# Reading a nanobody interface, mutation by mutation

The target is a cytochrome c domain-containing protein from Betaproteobacteria: MRHRQFAIAFALLCFGSATQAEDARAAAKSSASDKPLYTVVDGYKVDADTLQGFRTWRAAACDRCHGANQEGMVGPSLIESLKTLSRDEFVTVVRDGRLDKGMQSFGSDQRVMDNIDHLYAYLKGRSDGAITRARVSAIE

The starting binder is a nanobody: QVQLVESGGGLVRTGGSLRLSCAASGSISSDNAMKWYRQAPGLQREWIATIFSTGKTYYASSVEGRFTGSRENEETVYLYLNNLEPEDTAVYYCEVFDFDDYSGYWGQGTQVTVSS

Co-folded model of the target and the binder:
């Protein structure tokens, strides 16, 4: 009855407000996507997020299976694997694991999952050859 | 400062056995791994075994069931090579990786030659 007619007028007002909110969201996403994946100086000095990736790498004991230089051991070489794995594929493998291949799931490991993009940045930088040492430190 | 010396290589007949040793000197943290590699002429270096300071041990599939790694003490590990074949002919290298300073140290290698 009366409430159906006012719904049309309310929808028009919400459209105006939604347009402004949509623009703000788009700007935020665009700004976030402009940031480089990693920054490296002298082959081993990295930005703070990438350094957190190295700390996550050590804390999760990834080096026990993949080798400390990501060269491969019982687990495959990440230097080679990340030449072809996308970021989303990397996240899926780490989150879900590959139990048939001997890699555990980290999906319930909040420290790994909260830092998964930093972990990817560090390992991708290693695979790209831009980060030339497994042991990294902060840009001064 | 960390120095590794491999020994125990030599000439052995097919089906024979050898014991390799790797002795470390210098300061190595208690959190480490002793690793074995080999390199045959004209081939890339191949990882074959890792013995963590915890005792946990991993092997490459190419040597599993034939090679056994063990830790004698904090400074010395062994690699027992059994049922040797001519394709096991290589220089065998030891590496120790120190997880506290995140650095690896290599020995100079010991030759293993398996004759038919």
């Amino acid at each position: 009855m009366r409430h159906r007619q006012f719904a049309i007028a309310f929808a028009l007002l919400c459209f105006g407000s939604a347009t402004q909110a949509e623009d703000a969201r788009a700007a935020a996403k665009s700004s976030a996507s402009d940031k480089p994946l990693y920054t490296v100086v002298d082959g081993y000095k990295v930005d703070a997020d990438t350094l957190q990736g190295f700390r996550t790498w050590r804390a999760a004991a990834c080096d026990r299976c993949h080798g400390a230089n990501q060269e491969g051991m019982v687990g495959p070489s990440l230097i080679e694997s990340l030449k072809t794995l996308s970021r989303d594929e990397f996240v899926t493998v780490v989150r879900d694991g590959r139990l048939d291949k001997g890699m555990q799931s980290f999906g319930s490991d909040q420290r790994v999952m909260d830092n998964i993009d930093h972990l990817y940045a560090y390992l991708k930088g290693r695979s790209d050859g831009a980060i030339t040492r497994a042991r990294v430190s902060a840009i001064e | 400062q960390v120095q590794l010396v491999e020994s125990g290589g030599g000439l052995v007949r097919t089906g024979g056995s050898l014991r390799l040793s790797c002795a470390a000197s210098g300061s190595i943290s208690s959190d480490n791994a002793m690793k074995w590699y080999r390199q045959a002429p004209g081939l890339q270096r191949e990882w074959i075994a890792t013995i963590f300071s915890t005792g946990k041990t991993y092997y490459a599939s190419s040597v599993e069931g034939r090679f056994t790694g063990s830790r004698e003490n904090e400074e010395t590990v062994y690699l027992y090579l059994n049922n040797l074949e001519p394709e096991d002919t290589a220089v065998y290298y030891c590496e120790v990786f120190d997880f506290d300073d995140y650095s690896g140290y290599w020995g100079q290698g010991t030759q293993v030659t398996v004759s038919s």

The site combines the target's helical residues Phe54, Trp57, Arg58, Asp63 and Arg64 with its loop residues Ala68, Glu71, Gly72, Met73, Val74, Ala134 and Arg135. Numbering runs sequentially along each chain rather than following an antibody scheme, and every mutation is in the binder.

All structures and effects on binding here come from computation, and none has been measured. Each design is compared with the baseline, the best design up to that point.

## 1. Thr50Val

Thr50, in the binder's CDR2 loop, rests against the target's Met73. Does the Thr50Val variant hold on to the target more tightly?

Prediction: Seemingly yes. Val50 keeps the Met73 contact. Valine matches threonine's shape but has a methyl in place of the hydroxyl, which probably suits the greasy methionine better. This design becomes the baseline.

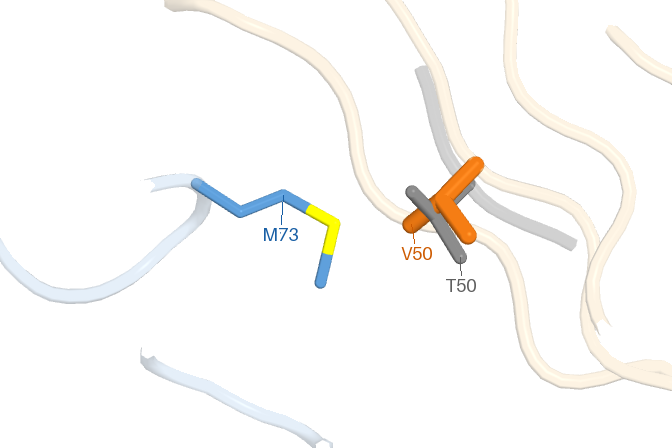
Thr50Val beside target Met73, with the old side chain gray, the new one orange and target residues blue. The close-ups each come from a single predicted structure, whose polar contacts are dashed; only those that persist from model to model count as bonds in the text.

## 2. Asp101Tyr

Asp101, in CDR3, makes a backbone hydrogen bond to the target's Arg135. How is the thermodynamic favourability of binding affected by Asp101Tyr?

Prediction: It goes down sharply. The hydrogen bond survives, but the binder shifts on the target. The ring may be hard to accommodate, or the lost negative charge may matter near arginine. Asp101 stays.

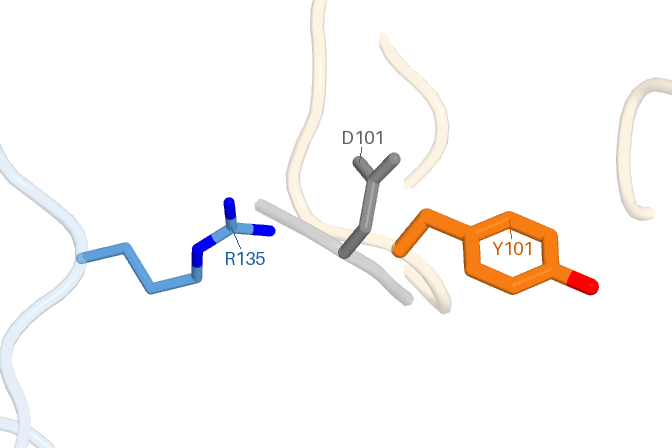
Asp101Tyr with target Arg135.

## 3. Phe99Asn

Phe99, in CDR3, lies against the target's Asp63 and Arg64 and forms a backbone hydrogen bond with Arg58. What does Phe99Asn do to the strength of the complex?

Prediction: Weakens it greatly. No reliable binding arrangement emerges. A small amide probably cannot replace the broad surface that the ring presents to the target helix.

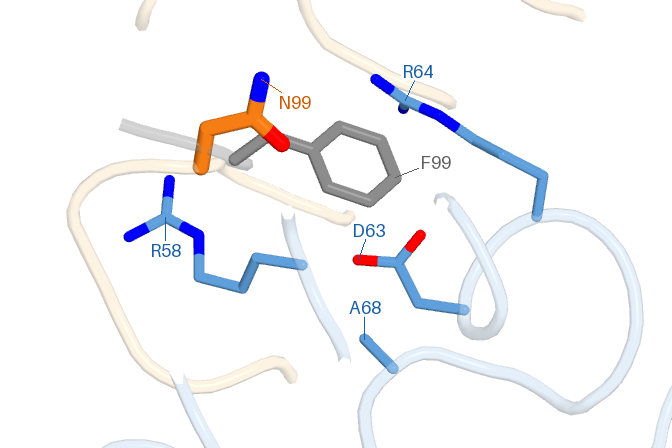
Phe99Asn laid onto the earlier pose, with target Arg58, Asp63, Arg64 and Ala68.

## 4. Phe99Asp

Here an acid replaces the same ring, next to the target's Arg58, Asp63 and Arg64. Is Phe99Asp affinity-enhancing, affinity-reducing or affinity-neutral?

Prediction: Strongly affinity-reducing. The binder's placement becomes uncertain. Two nearby arginines might seem to invite an acid, but aspartate gives up the ring's packing and may also be repelled by Asp63.

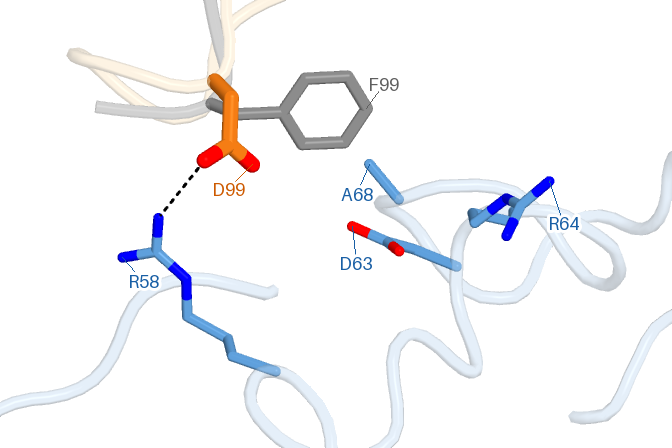
Phe99Asp with target Arg58, Asp63, Arg64 and Ala68.

## 5. Phe99Glu

Glutamate reaches one carbon further than aspartate into the space where Phe99 meets the target's Asp63 and Arg64. Does the Phe99Glu variant grip more tightly?

Prediction: Seemingly not; its grip loosens greatly, with no dependable pose. Since the neutral amide and both acids fare alike, the missing ring is a likelier cause than charge alone. Phe99 remains in the baseline.

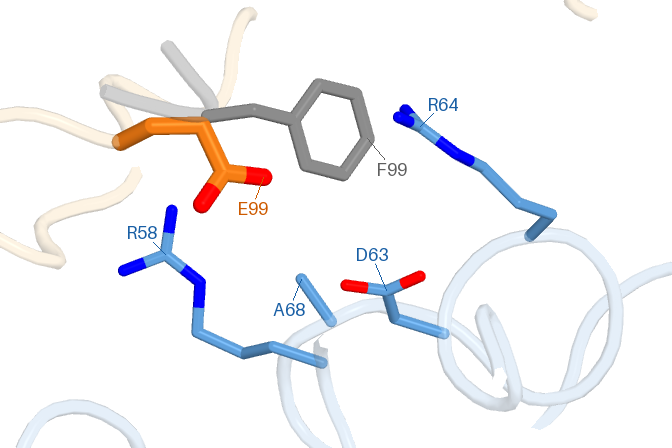
Phe99Glu laid onto the earlier pose, with target Arg58, Asp63, Arg64 and Ala68.

## 6. Asp100Ser

Asp100, in CDR3, only grazes the target's Arg58. How does Asp100Ser affect the favourability of binding?

Prediction: It falls steeply, and the model cannot place the binder with confidence. So light a contact does not explain this. The aspartate may shape the loop or complement the site's positive charge, and it is retained.

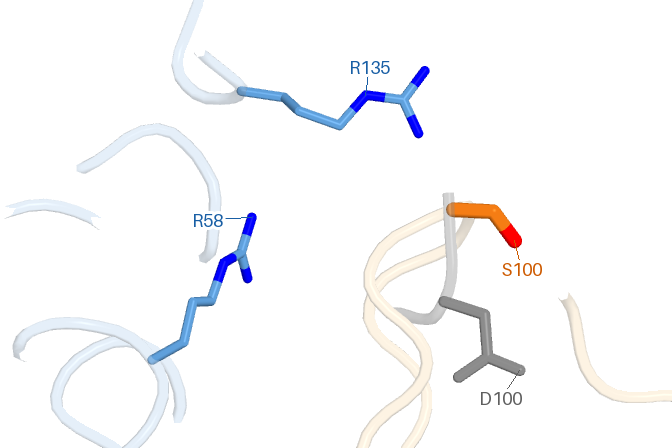
Asp100Ser with target Arg58 and Arg135.

## 7. Asp31Trp

Asp31, in CDR1, forms a salt bridge with the target's Arg64. What does Asp31Trp do to the strength of the complex?

Prediction: Weakens it severely, leaving no trustworthy pose. Tryptophan can stack against arginine in principle, but here that apparently cannot make up for the lost charge pair, and its bulk may not fit.

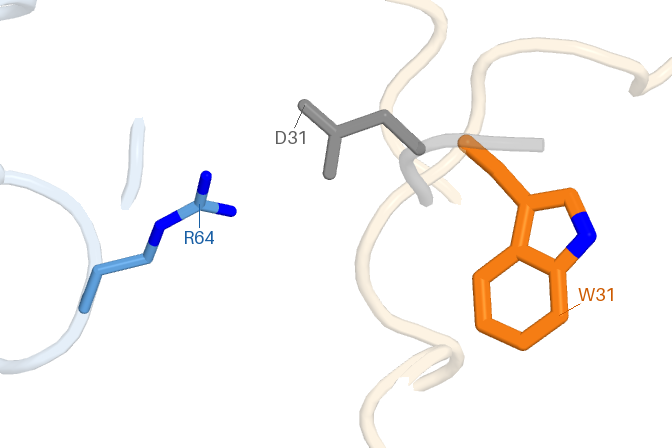
Asp31Trp laid onto the earlier pose, with target Arg64.

## 8. Ser103Gly

Ser103, in CDR3, brushes the target's Arg135. Would you class Ser103Gly as affinity-enhancing, affinity-reducing or affinity-neutral?

Prediction: About affinity-neutral. Gly103 has no lasting contact with the target, which suggests that the serine side chain contributes little. The baseline is unchanged.

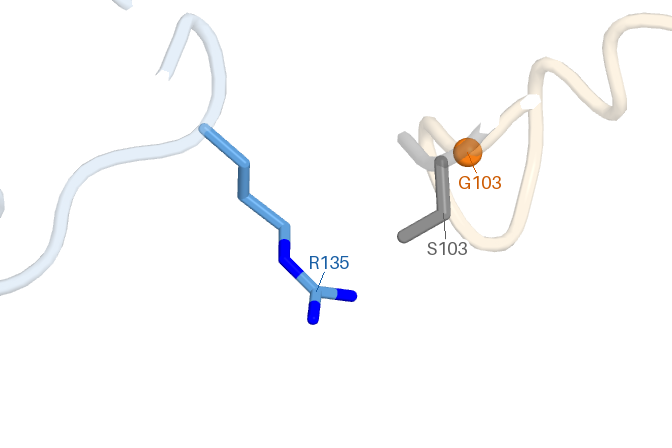
Ser103Gly with target Arg135.

## 9. Phe99Leu + Tyr102Gly

Phe99 covers the target's Asp63 and Arg64. Tyr102, also in CDR3, nestles among the target's Phe54, Arg58, Ala68 and Arg135 and hydrogen-bonds to Trp57 and Asp63. Does the Phe99Leu + Tyr102Gly variant hold on more tightly?

Prediction: Seemingly not; its grip is far looser, and no convincing pose is found. Leucine keeps some hydrophobic bulk, whereas glycine removes a well-connected side chain entirely. Their separate effects are unknown.

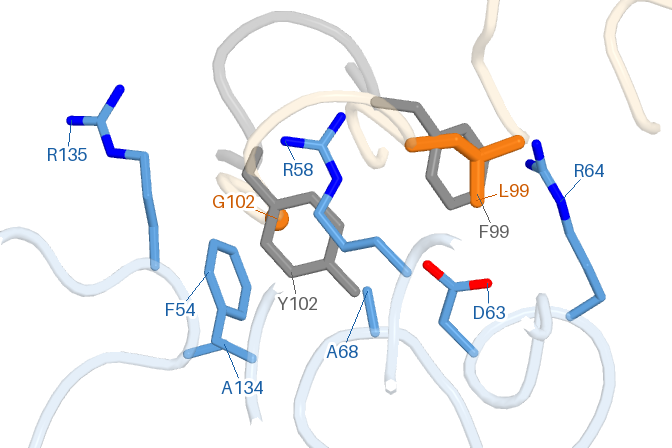
Phe99Leu + Tyr102Gly laid onto the earlier pose, with target Phe54, Arg58, Asp63, Arg64, Ala68, Ala134 and Arg135.

## 10. Phe99Arg + Tyr102Leu

The same two rings change, Phe99 beside the target's Arg64 and Tyr102 with its bonds to Trp57 and Asp63. How is the favourability of binding affected by Phe99Arg + Tyr102Leu?

Prediction: It drops a long way, and the docking becomes unreliable. Arg99 would bring positive charge close to two target arginines, while Leu102 has no side-chain group for hydrogen bonding. Either could be responsible, and neither is kept.

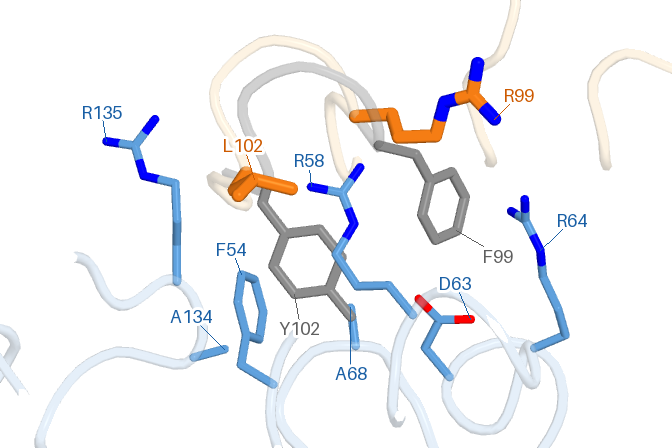
Phe99Arg + Tyr102Leu laid onto the earlier pose, with target Phe54, Arg58, Asp63, Arg64, Ala68, Ala134 and Arg135.

## 11. Asp31Tyr

Tyrosine offers a ring and a hydroxyl where Asp31 pairs with the target's Arg64. What does Asp31Tyr do to the strength of the complex?

Prediction: Weakens it greatly, again without a well-defined pose. Both aromatic replacements remove the charge and add bulk, so a small acid seems the better partner for Arg64. Asp31 stays.

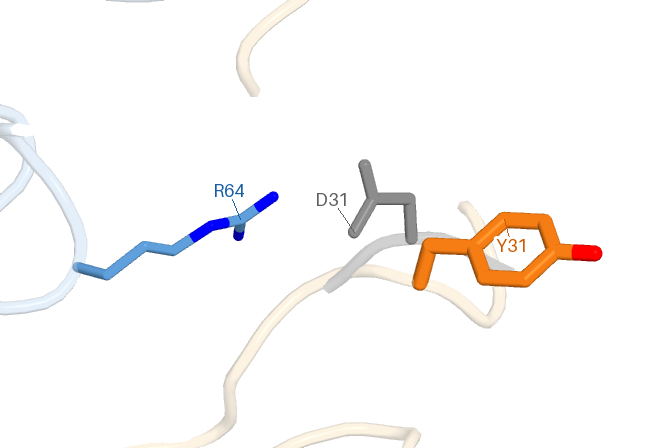
Asp31Tyr laid onto the earlier pose, with target Arg64.

## 12. Lys35Ile + Ser103Glu

Lys35, in CDR1, makes a salt bridge with the target's Glu71, while Ser103 hardly reaches Arg135. Is Lys35Ile + Ser103Glu affinity-enhancing, affinity-reducing or affinity-neutral?

Prediction: Affinity-enhancing. Ile35 gives up the Glu71 bridge and packs against the target's Met73, while Glu103 gains a salt bridge with Arg135. Hydrophobic cover for the methionine and an acid for the arginine are both plausible gains, though neither is tested alone. Both enter the baseline.

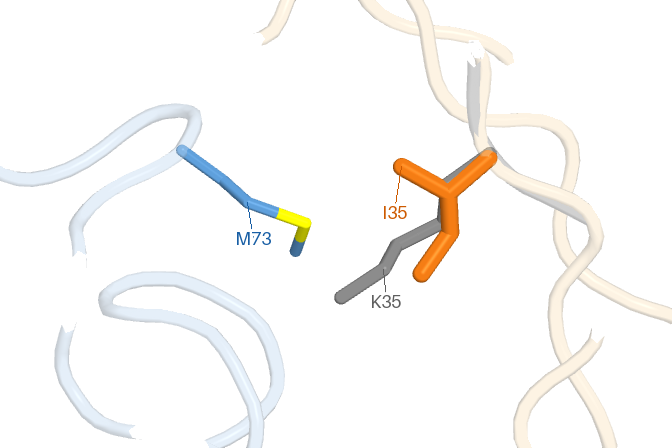
Lys35Ile with target Met73, the old binder laid onto the new pose.

## 13. Phe99Tyr

This mutation adds a hydroxyl to the ring lying on the target's Asp63 and Arg64. Does the Phe99Tyr variant hold on more tightly?

Prediction: Seemingly yes. Tyr99 preserves that packing and the backbone hydrogen bond to the target's Arg58. No new contact explains the gain, although a hydroxyl may suit these charged surroundings as long as the ring remains. Tyr99 is carried forward.

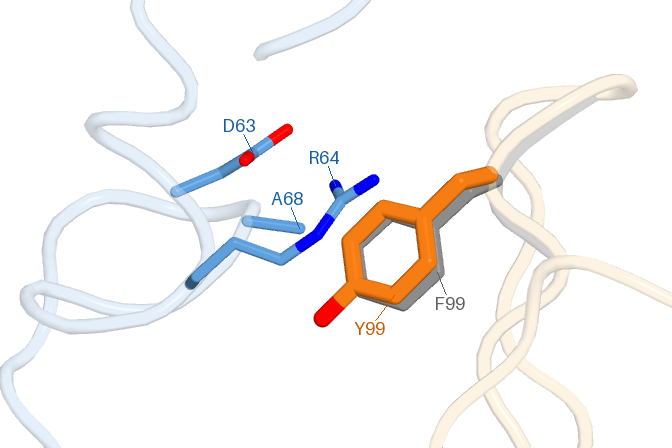
Phe99Tyr with target Asp63, Arg64 and Ala68.

## 14. Val50Trp

Val50 sits against the target's Met73, as does the binder's Ile35. How is the thermodynamic favourability of binding affected by Val50Trp?

Prediction: It goes down sharply. Trp50 touches the target's Gly67 and Met73, and the binder's Phe52 gains a Met73 contact. However, three binder residues lose partners: Ile35 leaves Met73, Trp47 leaves Val74 and Tyr102 leaves Ala68. The large ring probably displaces its neighbours, and Val50 stays.

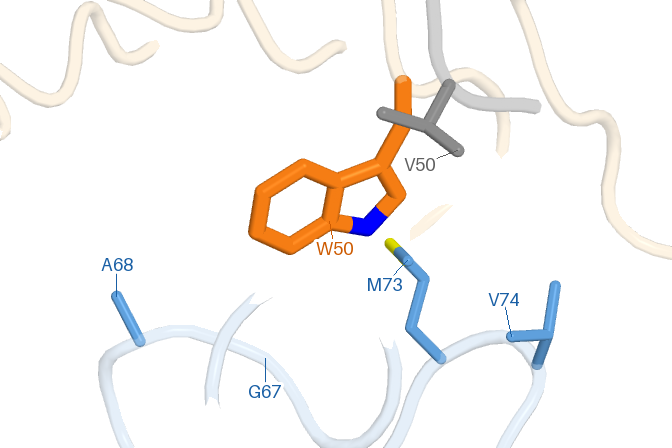
Val50Trp with target Gly67, Ala68, Met73 and Val74.

## 15. Tyr102Arg + Glu103Ile

Tyr102 packs among the target's Phe54, Arg58, Ala68 and Arg135 and bonds to Trp57 and Asp63, while Glu103 pairs with Arg135. What does Tyr102Arg + Glu103Ile do to the strength of the complex?

Prediction: Weakens it drastically, with no credible pose. The pair removes a ring and an acid and adds positive charge near target arginines. Any of these could contribute.

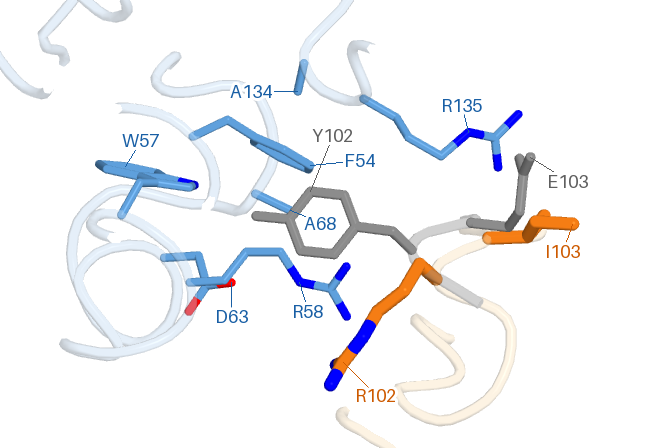
Tyr102Arg + Glu103Ile laid onto the earlier pose, with target Phe54, Trp57, Arg58, Asp63, Ala68, Ala134 and Arg135.

## 16. Tyr99Phe + Tyr102Phe

Both rings remain but lose their hydroxyls. Tyr99 lies on the target's Asp63 and Arg64, and Tyr102 hydrogen-bonds to Trp57 and Asp63. Is Tyr99Phe + Tyr102Phe affinity-enhancing, affinity-reducing or affinity-neutral?

Prediction: Strongly affinity-reducing, and the pose is left in doubt. Earlier baselines dock with Phe99, so suspicion falls on the lost hydroxyl at 102, although this design does not isolate it.

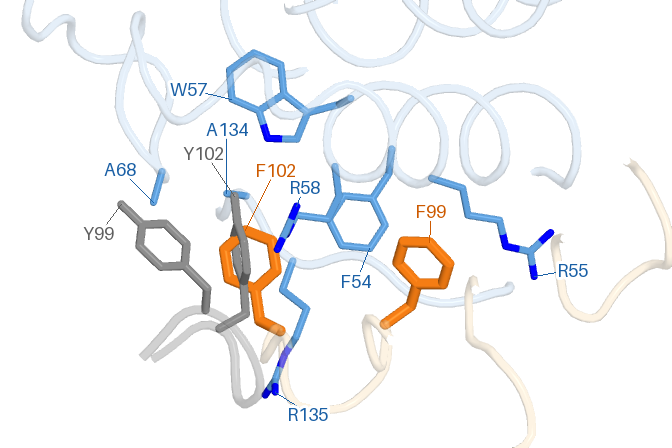
Tyr99Phe + Tyr102Phe with target Phe54, Arg55, Trp57, Arg58, Ala68, Ala134 and Arg135.

## 17. Tyr102His

Histidine puts a smaller, polar ring where Tyr102 meets the target's Phe54 and bonds to Trp57 and Asp63. Does the Tyr102His variant grip more tightly?

Prediction: Seemingly not; its grip loosens greatly, and no firm placement emerges. This single mutation shows that position 102 matters in its own right. Histidine is probably too short to reproduce tyrosine's packing and hydrogen bonds, so Tyr102 stays.

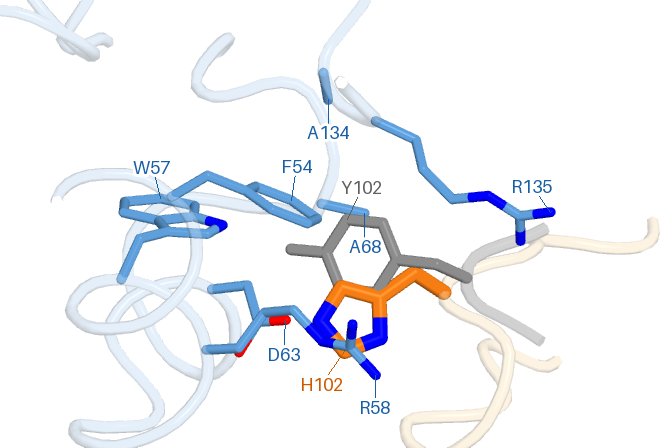
Tyr102His with target Phe54, Trp57, Arg58, Asp63, Ala68, Ala134 and Arg135.

## 18. Val50Tyr + Glu103Asp

Val50 contacts the target's Met73, and Glu103 bridges to Arg135. How does Val50Tyr + Glu103Asp affect the favourability of binding?

Prediction: It goes down. Asp103 keeps the salt bridge, and Tyr50 keeps Met73 while hydrogen-bonding to the target's Ala68 backbone. The binder's Tyr37 gains a hydrogen bond to Asn69, and its Trp47 packs against Gly72 and bonds to that backbone.

Yet the binder's Ile35, Trp47 and Phe52 lose their packing on Met73, Val74 and Arg64, respectively. The resemblance to Val50Trp suggests crowding at position 50, though the shorter acid may contribute. Neither mutation is kept.

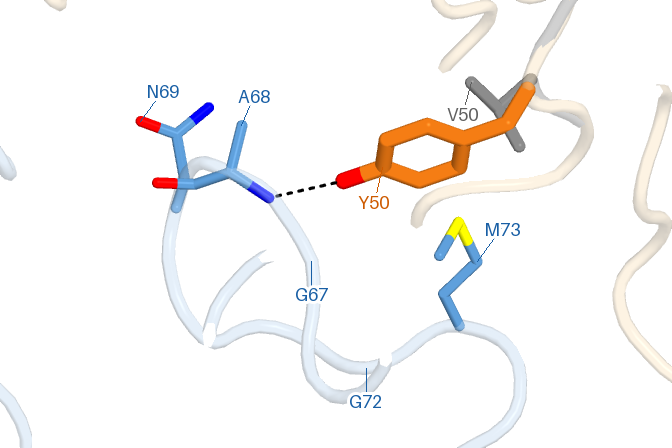
Val50Tyr with target Gly67, Ala68, Asn69, Gly72 and Met73, the old binder laid onto the new pose.

## What this target wants from a binder

The best design is design 13, which carries Lys35Ile + Thr50Val + Phe99Tyr + Ser103Glu: QVQLVESGGGLVRTGGSLRLSCAASGSISSDNAMIWYRQAPGLQREWIAVIFSTGKTYYASSVEGRFTGSRENEETVYLYLNNLEPEDTAVYYCEVFDYDDYEGYWGQGTQVTVSS

It is predicted to bind far better than the starting nanobody, with a confidently modelled interface.

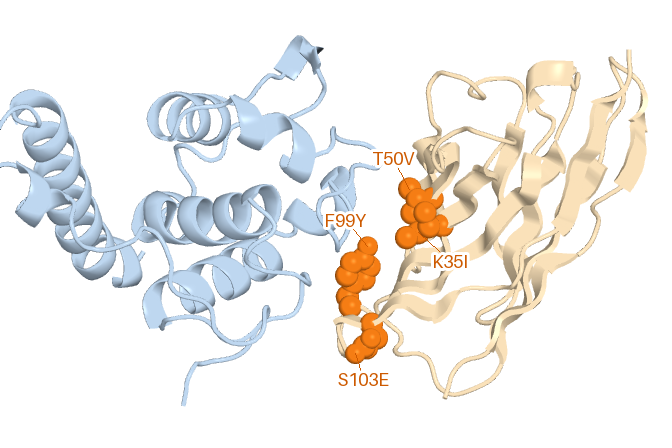
The final complex, with the target pale blue, the binder pale orange and the side chains that differ from the start as orange spheres.

The predictions favor two tyrosines in CDR3. Tyr99 covers the target's Asp63 and Arg64, and Tyr102 combines extensive packing with hydrogen bonds to Trp57 and Asp63. They also favor acids near the target's arginines: Asp31 pairs with Arg64, Glu103 pairs with Arg135, and Asp100 and Asp101 are worth keeping for less obvious reasons.

Around the target's Met73, the modelled preference is for compact hydrophobic side chains, Val50 and probably Ile35. The binder's Trp47, Phe52, Tyr58 and Phe97 supply further packing, and its framework Arg45 pairs with the target's Glu71, though none of these is tested by mutation.

The predictions argue against large rings at binder positions 31, 50 and 101, and against giving up the ring at 99 or the tyrosine at 102. They also counsel caution with new contacts that come at the cost of existing packing.